# Mutations in a minibinder against the ribonuclease VapC

## Starting design

The starting design is a helical minibinder of 69 residues that lies with its first helix against the bacterial ribonuclease VapC.

Target sequence: MLRAVIDTHALIWYLYGDSRLSLTARNFIEQVAEAGDQLAVSAITLAEMVYLGERERINPQTLERLIAEMASESTLLVEIPLNVAAVLTLKDVPRDIVPELPDRIITATAVSLKLPIITRDRKIQASAISVIW

Starting binder sequence: SKEEEREARIIKRRIRIIDGFGGDPENAEKVLKELLEKIEGTPLRKYFSEEEIEKLRRIIEKFRREREQ

Folding the sequences together gives this model.
Amino acid sequence: MLRAVIDTHALIWYLYGDSRLSLTARNFIEQVAEAGDQLAVSAITLAEMVYLGERERINPQTLERLIAEMASESTLLVEIPLNVAAVLTLKDVPRDIVPELPDRIITATAVSLKLPIITRDRKIQASAISVIW
Amino acid sequence: SKEEEREARIIKRRIRIIDGFGGDPENAEKVLKELLEKIEGTPLRKYFSEEEIEKLRRIIEKFRREREQ
């Protein structure tokens, strides 16, 4: 069962064991994993990881390792493609609150799925979506 | 207890993920050392074999060496 959408930085921090991931977010992710449930990863997060790897902001191999992890045994992380439902939902994610298109797409995906979003950015907390941090 | 077994499984997943993805070697080394201390300082120790502990020590050493480069 999908329990939340995870944003790009939260995912990277989880994978790296980085302390910038909050204790609340880490505990939630581990609870999801222990339940055999899943987190949604937007395809736009994967595209952002290509970009971050090219700029050496993360290890360039991180994306390939993530794809292998998602393809393996018990899959905590499930890719969600950008579909028509998410695109139509962009209209409900105001640009003045979420100005960057990748962040709007990730937020719209969470809204369209009716899931909370794991993100450090509390400004994303629109009336239709909760933030886990 | 069941709670201890669950915590041990969580720690094993965290070790596997950090080992596989790495990130900043200094951060990875620090976090893995804290996990080792937690394992060895609590009843969690009984859920880890000597082989698993030695493997964790080798992973810590791997990141220490990367940090020093």

Early in that helix, binder Arg6, Arg9, Ile10 and Arg13 face an acidic patch formed by target Glu30 and Glu34, while binder Arg14 lies near target Arg26. Further along, binder Arg16 pairs with target Glu69, Ile17 rests on target Leu15, and Ile18 on target Gly17. Binder Phe21 sits among target Leu15, Tyr16, Thr62, Arg65 and Leu66. From the second helix, binder Asn27 hydrogen-bonds to the backbone of target Tyr16.

All structures and changes in binding described here are computed, and none is measured. Each round mutates the best design so far and is compared with it.

## Round 1: p.Gly20Lys

The p.Gly20Lys variant is predicted to bind the target better. Gly20, in the binder's first helix, offers only a backbone hydrogen bond to target Arg65. Lysine keeps that bond and adds a salt bridge to target Glu69. The new charge pair probably explains the gain, perhaps helped by lysine's greater preference for helices. The mutation is carried forward.

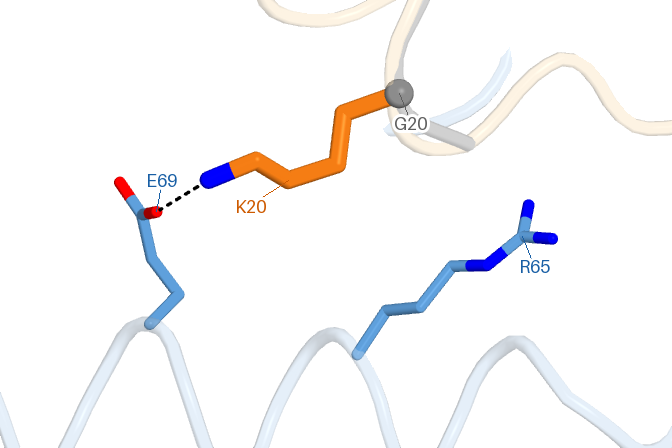
Close-up of p.Gly20Lys with target Arg65 and Glu69, showing the old residue in gray, the new one in orange and target residues in blue. Only one of the repeated predictions is pictured each time, with dashes for its possible hydrogen bonds; the text follows the consensus of the predictions, so the two can differ.

## Round 2: p.Ile17Leu

With p.Ile17Leu, predicted affinity stays about level. Isoleucine at this first-helix position touches target Leu15, whereas leucine touches target Tyr14. Binder Arg14 gains a hydrogen bond to the backbone of target Gly17, but binder Asn27 loses its bond to target Tyr16 and binder Arg13 leaves target Ala33. These exchanges appear to cancel out, and Ile17 stays.

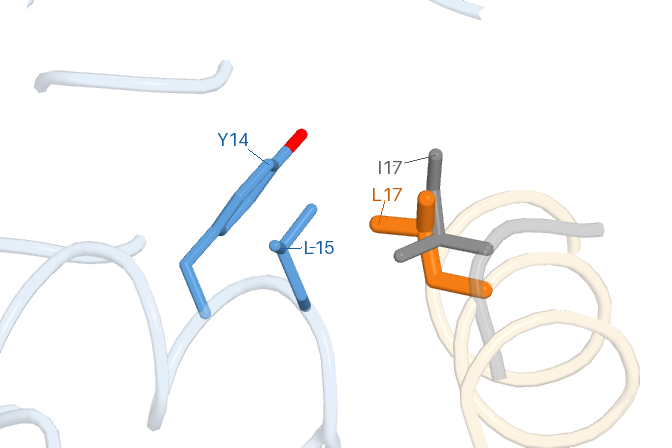
Position 17 with p.Ile17Leu, beside target Tyr14 and Leu15.

## Round 3: p.Arg13Ser

Once p.Arg13Ser is made, the binder is expected to grip the target far more loosely. Binder Arg13 lies against target Glu30 and Ala33 and forms a salt bridge with the glutamate. Serine retains only a hydrogen bond to Glu30, and the salt bridges from binder Arg6 and Arg16 also disappear. The acidic patch seems to need arginine's length and charge, so Arg13 is kept.

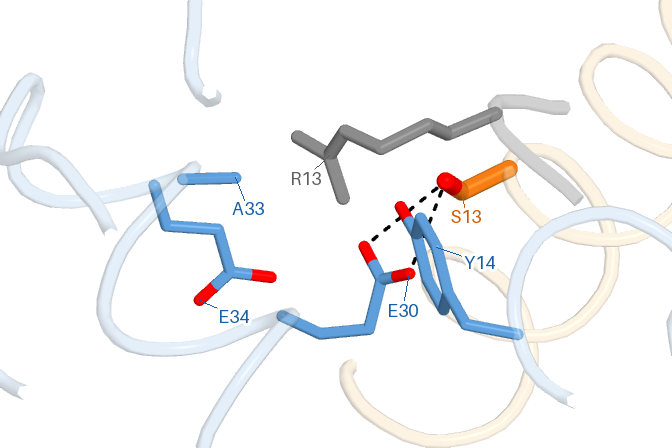
The p.Arg13Ser site, with target Glu30, Ala33 and Glu34.

## Round 4: p.Phe21Val

For the binder carrying p.Phe21Val, the modelled association is disfavored relative to the best design so far. Valine still touches target Leu15, Arg65 and Leu66 but lacks phenylalanine's contact with Tyr16. Binder Lys20 loses its bonds to target Arg65 and Glu69, and binder Arg9 its salt bridge to Glu34. The smaller side chain probably underfills this largely hydrophobic site. Phe21 remains.

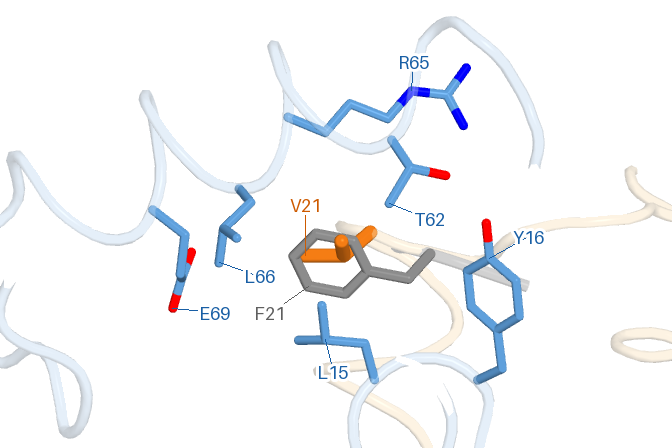
Close-up of p.Phe21Val among target Leu15, Tyr16, Arg65 and Leu66.

## Round 5: p.Ile10Leu

The p.Ile10Leu variant is computed to bind worse. Both isomers rest against target Glu30, so the local contact does not explain the decline. Further along the helix, binder Arg16 loses its salt bridge to target Glu69 and binder Phe21 leaves target Tyr16, suggesting that the altered branching shifts the helix. Ile10 is retained.

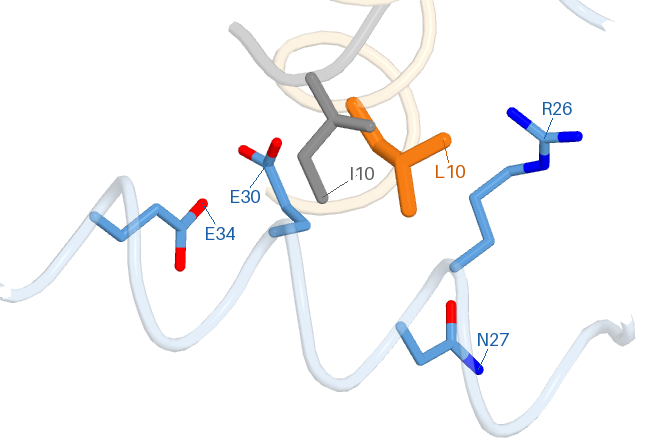
Position 10 with p.Ile10Leu, near target Glu30 and Glu34.

## Round 6: p.Arg14Asp

With p.Arg14Asp, predicted affinity falls sharply. Binder Arg14 touches target Arg26, a pairing of like charges that an acid might seem to relieve. The variant, however, cannot be placed reliably on the target. Aspartate may be repelled by nearby target Glu30, and it is poorly suited to helices, but neither explanation can be checked without a trustworthy structure. Arg14 stays.

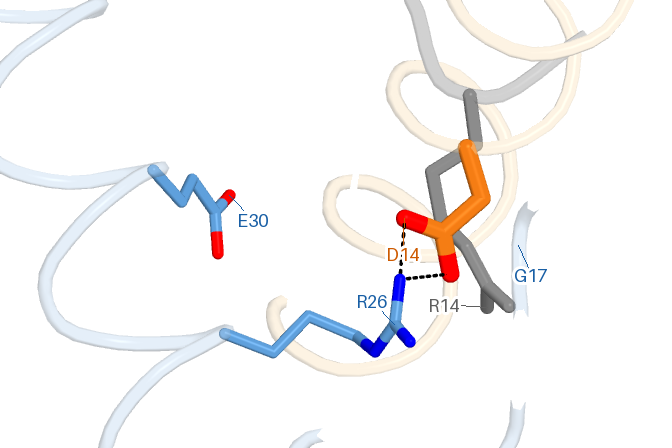
The p.Arg14Asp site, with target Gly17, Arg26 and Glu30.

## Round 7: p.Arg9His

Once p.Arg9His is made, the predicted grip on the target loosens. Binder Arg9 forms a salt bridge with target Glu34, whereas the shorter, mostly neutral histidine makes no lasting contact. The bridge between binder Arg16 and target Glu69 is also lost. Reach and positive charge both appear useful here, and Arg9 is kept.

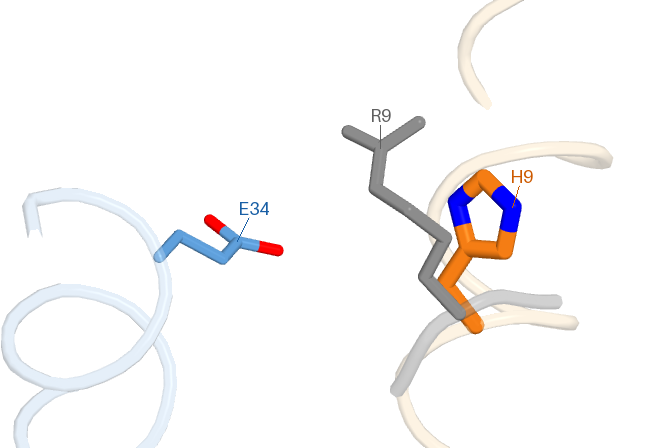
Close-up of p.Arg9His opposite target Glu34.

## Round 8: p.Phe21Asn

For the binder carrying p.Phe21Asn, the computed association is strongly disfavored. The ring that lies against target Leu15, Tyr16, Arg65 and Leu66 gives way to a small polar amide, and no dependable bound arrangement emerges. The decline exceeds that with valine, which suggests that the site needs hydrophobic character as well as bulk. Phe21 is retained.

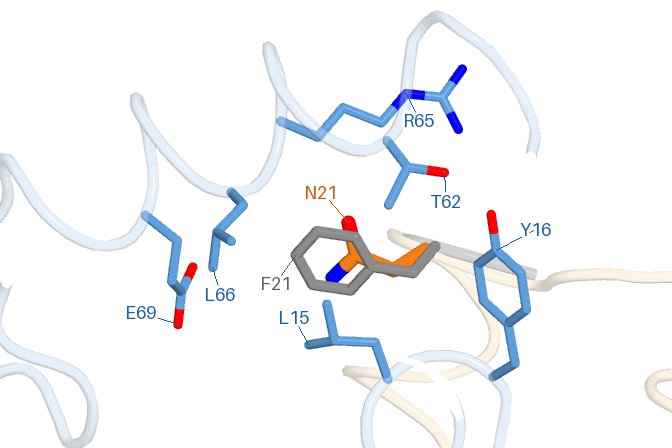
The p.Phe21Asn variant overlaid on the earlier design's pose, with target Leu15, Tyr16, Arg65 and Leu66.

## Round 9: p.Arg6Lys

The p.Arg6Lys variant is predicted to bind better. Lysine, near the start of the first helix, still touches target Glu34 but gives up arginine's salt bridge to it. In exchange, binder Arg9 and Ile10 settle against Glu34, and binder Arg13 forms a salt bridge with it. The slimmer side chain may give its neighbors better access to this glutamate while preserving the positive charge. Lys6 is carried forward alongside Lys20.

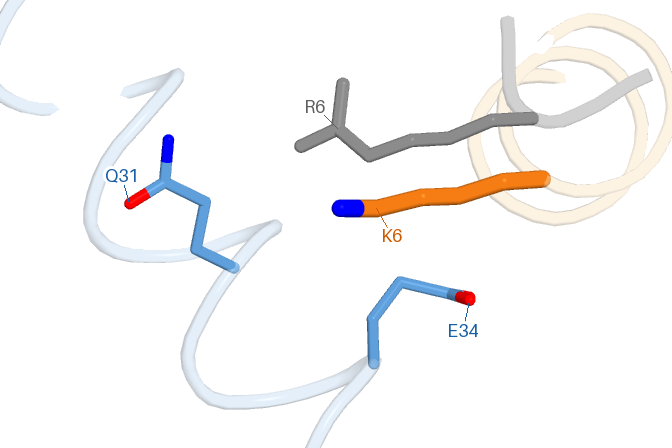
Position 6 with p.Arg6Lys, beside target Gln31 and Glu34.

## Round 10: p.Arg9Ile + p.Arg14Trp + p.Gly23Ala

With p.Arg9Ile + p.Arg14Trp + p.Gly23Ala, affinity is expected to drop steeply. Beforehand, binder Arg9 pairs with target Glu34, Arg14 lies near target Arg26, and the loop residue Gly23 grazes target Tyr16. The variant has no reliable placement on the target. Losing positive charge beside the acidic patch is a plausible cause, but no single mutation can be blamed, and none is kept.

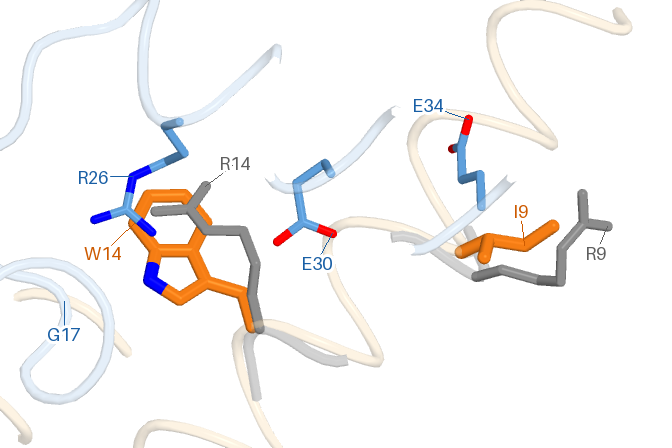
Close-up of p.Arg9Ile and p.Arg14Trp with target Arg26, Glu30 and Glu34.

## Round 11: p.Lys46Glu

Once p.Lys46Glu is made, the binder is predicted to hold the target about as tightly as the best design so far does. Position 46 is in the binder's third helix, and neither residue there engages the target. Distance from the interface probably makes the charge reversal tolerable. Lys46 stays.

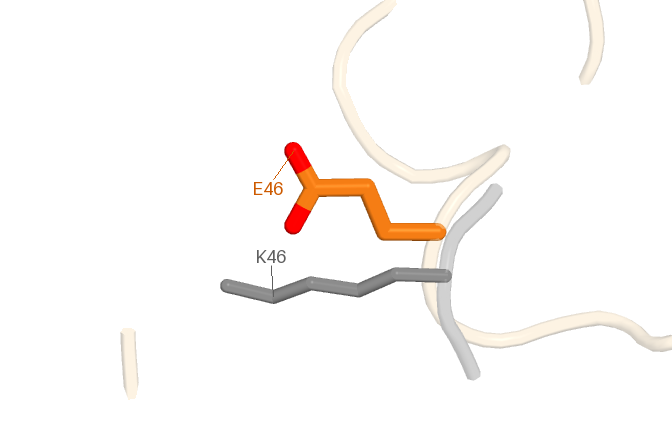
The p.Lys46Glu site, with no target residue close enough to be drawn.

## Round 12: p.Lys30Arg

For the binder carrying p.Lys30Arg, the modelled association is heavily disfavored. This second-helix position makes no persistent target contact with either residue, and its charge is unchanged. Binder Arg9 no longer lies snugly against target Glu34, but the contacts do not account for so large a decline. Lys30 is retained.

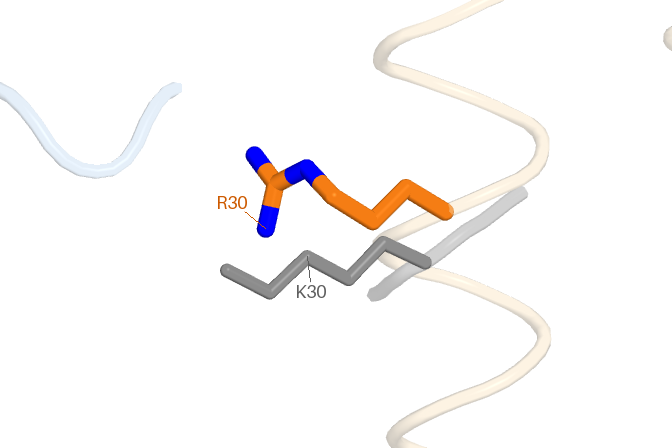
Close-up of p.Lys30Arg, which has no target residue near enough to show.

## Round 13: p.Lys6Glu

The p.Lys6Glu variant is computed to bind far worse. Glutamate still touches target Glu34, but now places one negative charge beside another. Binder Arg9 loses its close fit against Glu34, while binder Phe21 gains a contact with target Glu69. Repulsion is the likely cause, consistent with both lysine and arginine being accommodated here. Lys6 stays.

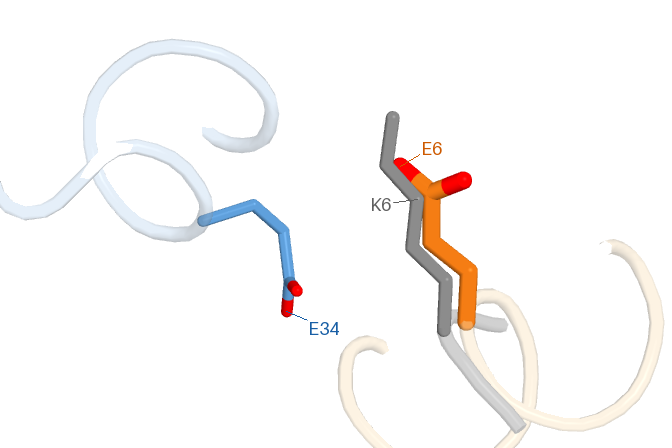
Position 6 with p.Lys6Glu, next to target Glu34.

## Round 14: p.Asn27Tyr

With p.Asn27Tyr, predicted affinity decreases greatly. From the binder's second helix, Asn27 hydrogen-bonds to the backbone of target Tyr16 and Gly17, where a helix gives way to a loop. Tyrosine makes no stable contact, and binder Arg9 and Arg13 both lose interactions with target Glu34. A compact amide seems to suit this exposed backbone far better than a bulky ring. Asn27 is kept.

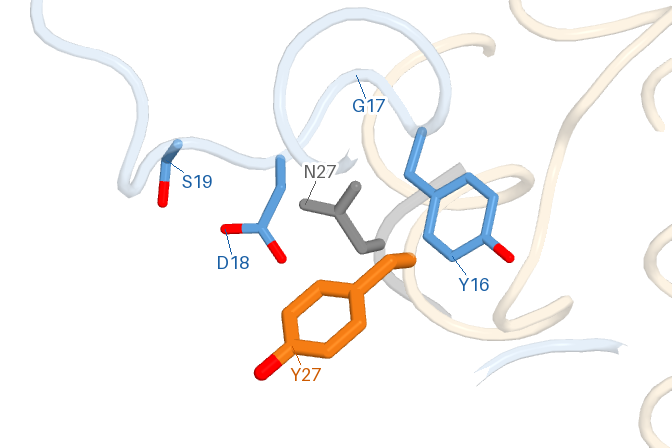
The p.Asn27Tyr site, with target Tyr16, Gly17, Asp18 and Ser19.

## Round 15: p.Glu5Ala + p.Leu35Phe + p.Lys38Leu

Once p.Glu5Ala + p.Leu35Phe + p.Lys38Leu is introduced, the binder is expected to grip the target more tightly. Position 5 is in its first helix and positions 35 and 38 are in its second. None has a steady hold on the target before or after, so contacts do not explain the gain. The more hydrophobic residues may stabilize the binder's own fold, but their contributions cannot be separated. All three are carried forward.

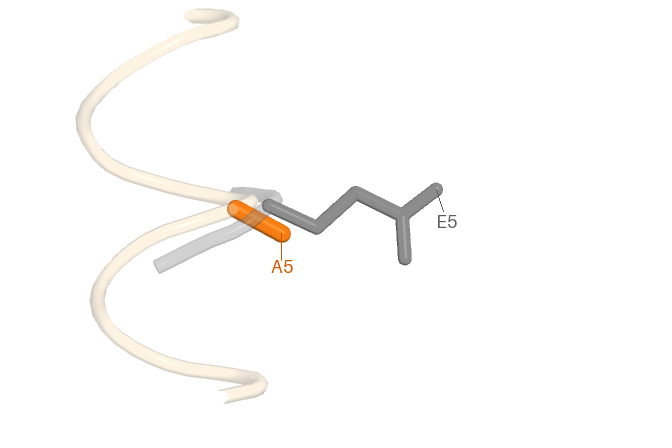
Close-up of p.Glu5Ala, with no target residue within drawing range.

## Round 16: p.Arg13Met + p.Ile18Ala + p.Phe21His

For the binder carrying p.Arg13Met + p.Ile18Ala + p.Phe21His, the predicted association is strongly disfavored. The mutations remove the charge that pairs with target Glu30 and Glu34, shrink the side chain resting on target Gly17, and put a more polar ring at the site around target Leu15 and Leu66. No credible complex is obtained. This agrees with the earlier losses at binder positions 13 and 21, although no mutation is isolated here. The set is discarded.

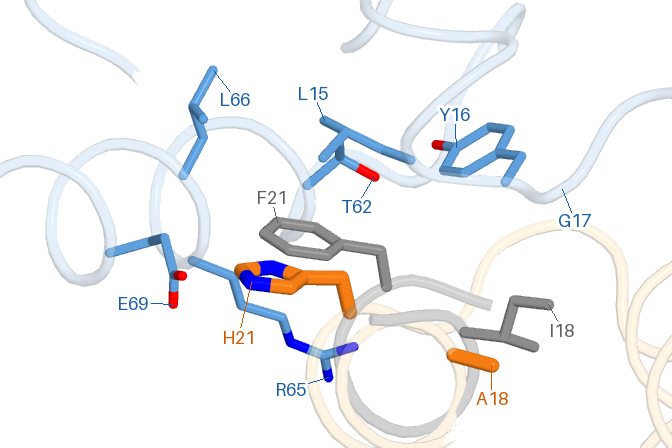
Close-up of p.Ile18Ala and p.Phe21His overlaid on the earlier design's pose, with target Leu15, Tyr16, Gly17 and Leu66.

## Round 17: p.Ile10Lys + p.Arg13Asn + p.Ile17Tyr

The p.Ile10Lys + p.Arg13Asn + p.Ile17Tyr variant is predicted to bind much worse. Binder Lys10 keeps isoleucine's contact with target Glu30 but not with Glu34. Asn13 lacks arginine's salt bridges to those glutamates and only brushes target Tyr14. Tyr17 still rests on target Tyr14 and Leu15 and adds a hydrogen bond to Glu69, while binder Asn27 loses its bond to target Tyr16. Removing Arg13 probably contributes, though the effects are confounded. None of these mutations is kept.

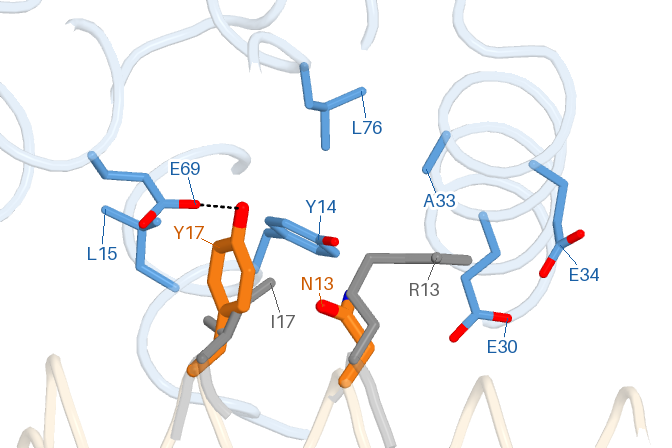
Close-up of p.Arg13Asn and p.Ile17Tyr with target Tyr14, Leu15, Glu30, Glu34 and Glu69.

## Final design

The best design overall comes from round 15 and carries p.Glu5Ala + p.Arg6Lys + p.Gly20Lys + p.Leu35Phe + p.Lys38Leu. It is predicted to bind far better than the starting design, and its interface is modelled with confidence.

Final binder sequence: SKEEAKEARIIKRRIRIIDKFGGDPENAEKVLKEFLELIEGTPLRKYFSEEEIEKLRRIIEKFRREREQ

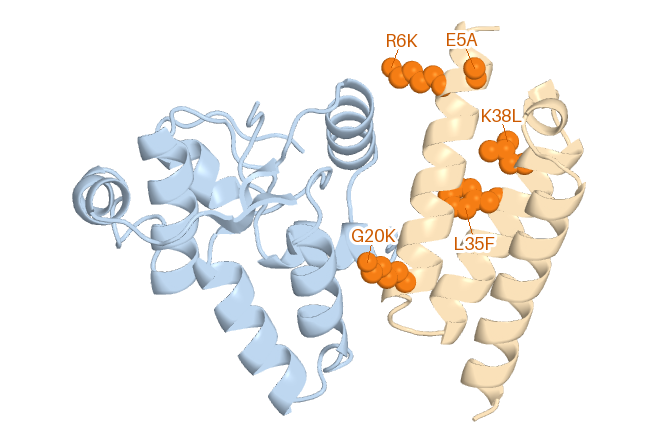
The whole final complex, with the target in pale blue, the binder in pale orange and the side chains that differ from the start as orange spheres.

## What the target wants from a binder

The predictions favor a helix that presents long, positively charged side chains to both acidic sites on the target. At target Glu30 and Glu34, these are binder Arg9 and Arg13, with lysine preferred to arginine at position 6 and Arg14 preferred to aspartate. At target Glu69, they are binder Arg16, never itself mutated, and Lys20.

The favored hydrophobic anchor is binder Phe21, a large nonpolar ring against target Leu15, Tyr16, Arg65 and Leu66. Isoleucine is preferred to leucine at binder position 10, while either serves at position 17. Binder Asn27 supplies a compact polar group for the backbone of target Tyr16.

The predictions argue against acids at binder positions 6 and 14, shorter neutral residues at 9 and 13, small or polar residues at 21, and a bulky ring at 27. Positions outside the interface also need care, since they can improve predicted binding, as the mutations at 5, 35 and 38 do together, or sharply weaken it, as arginine does at 30.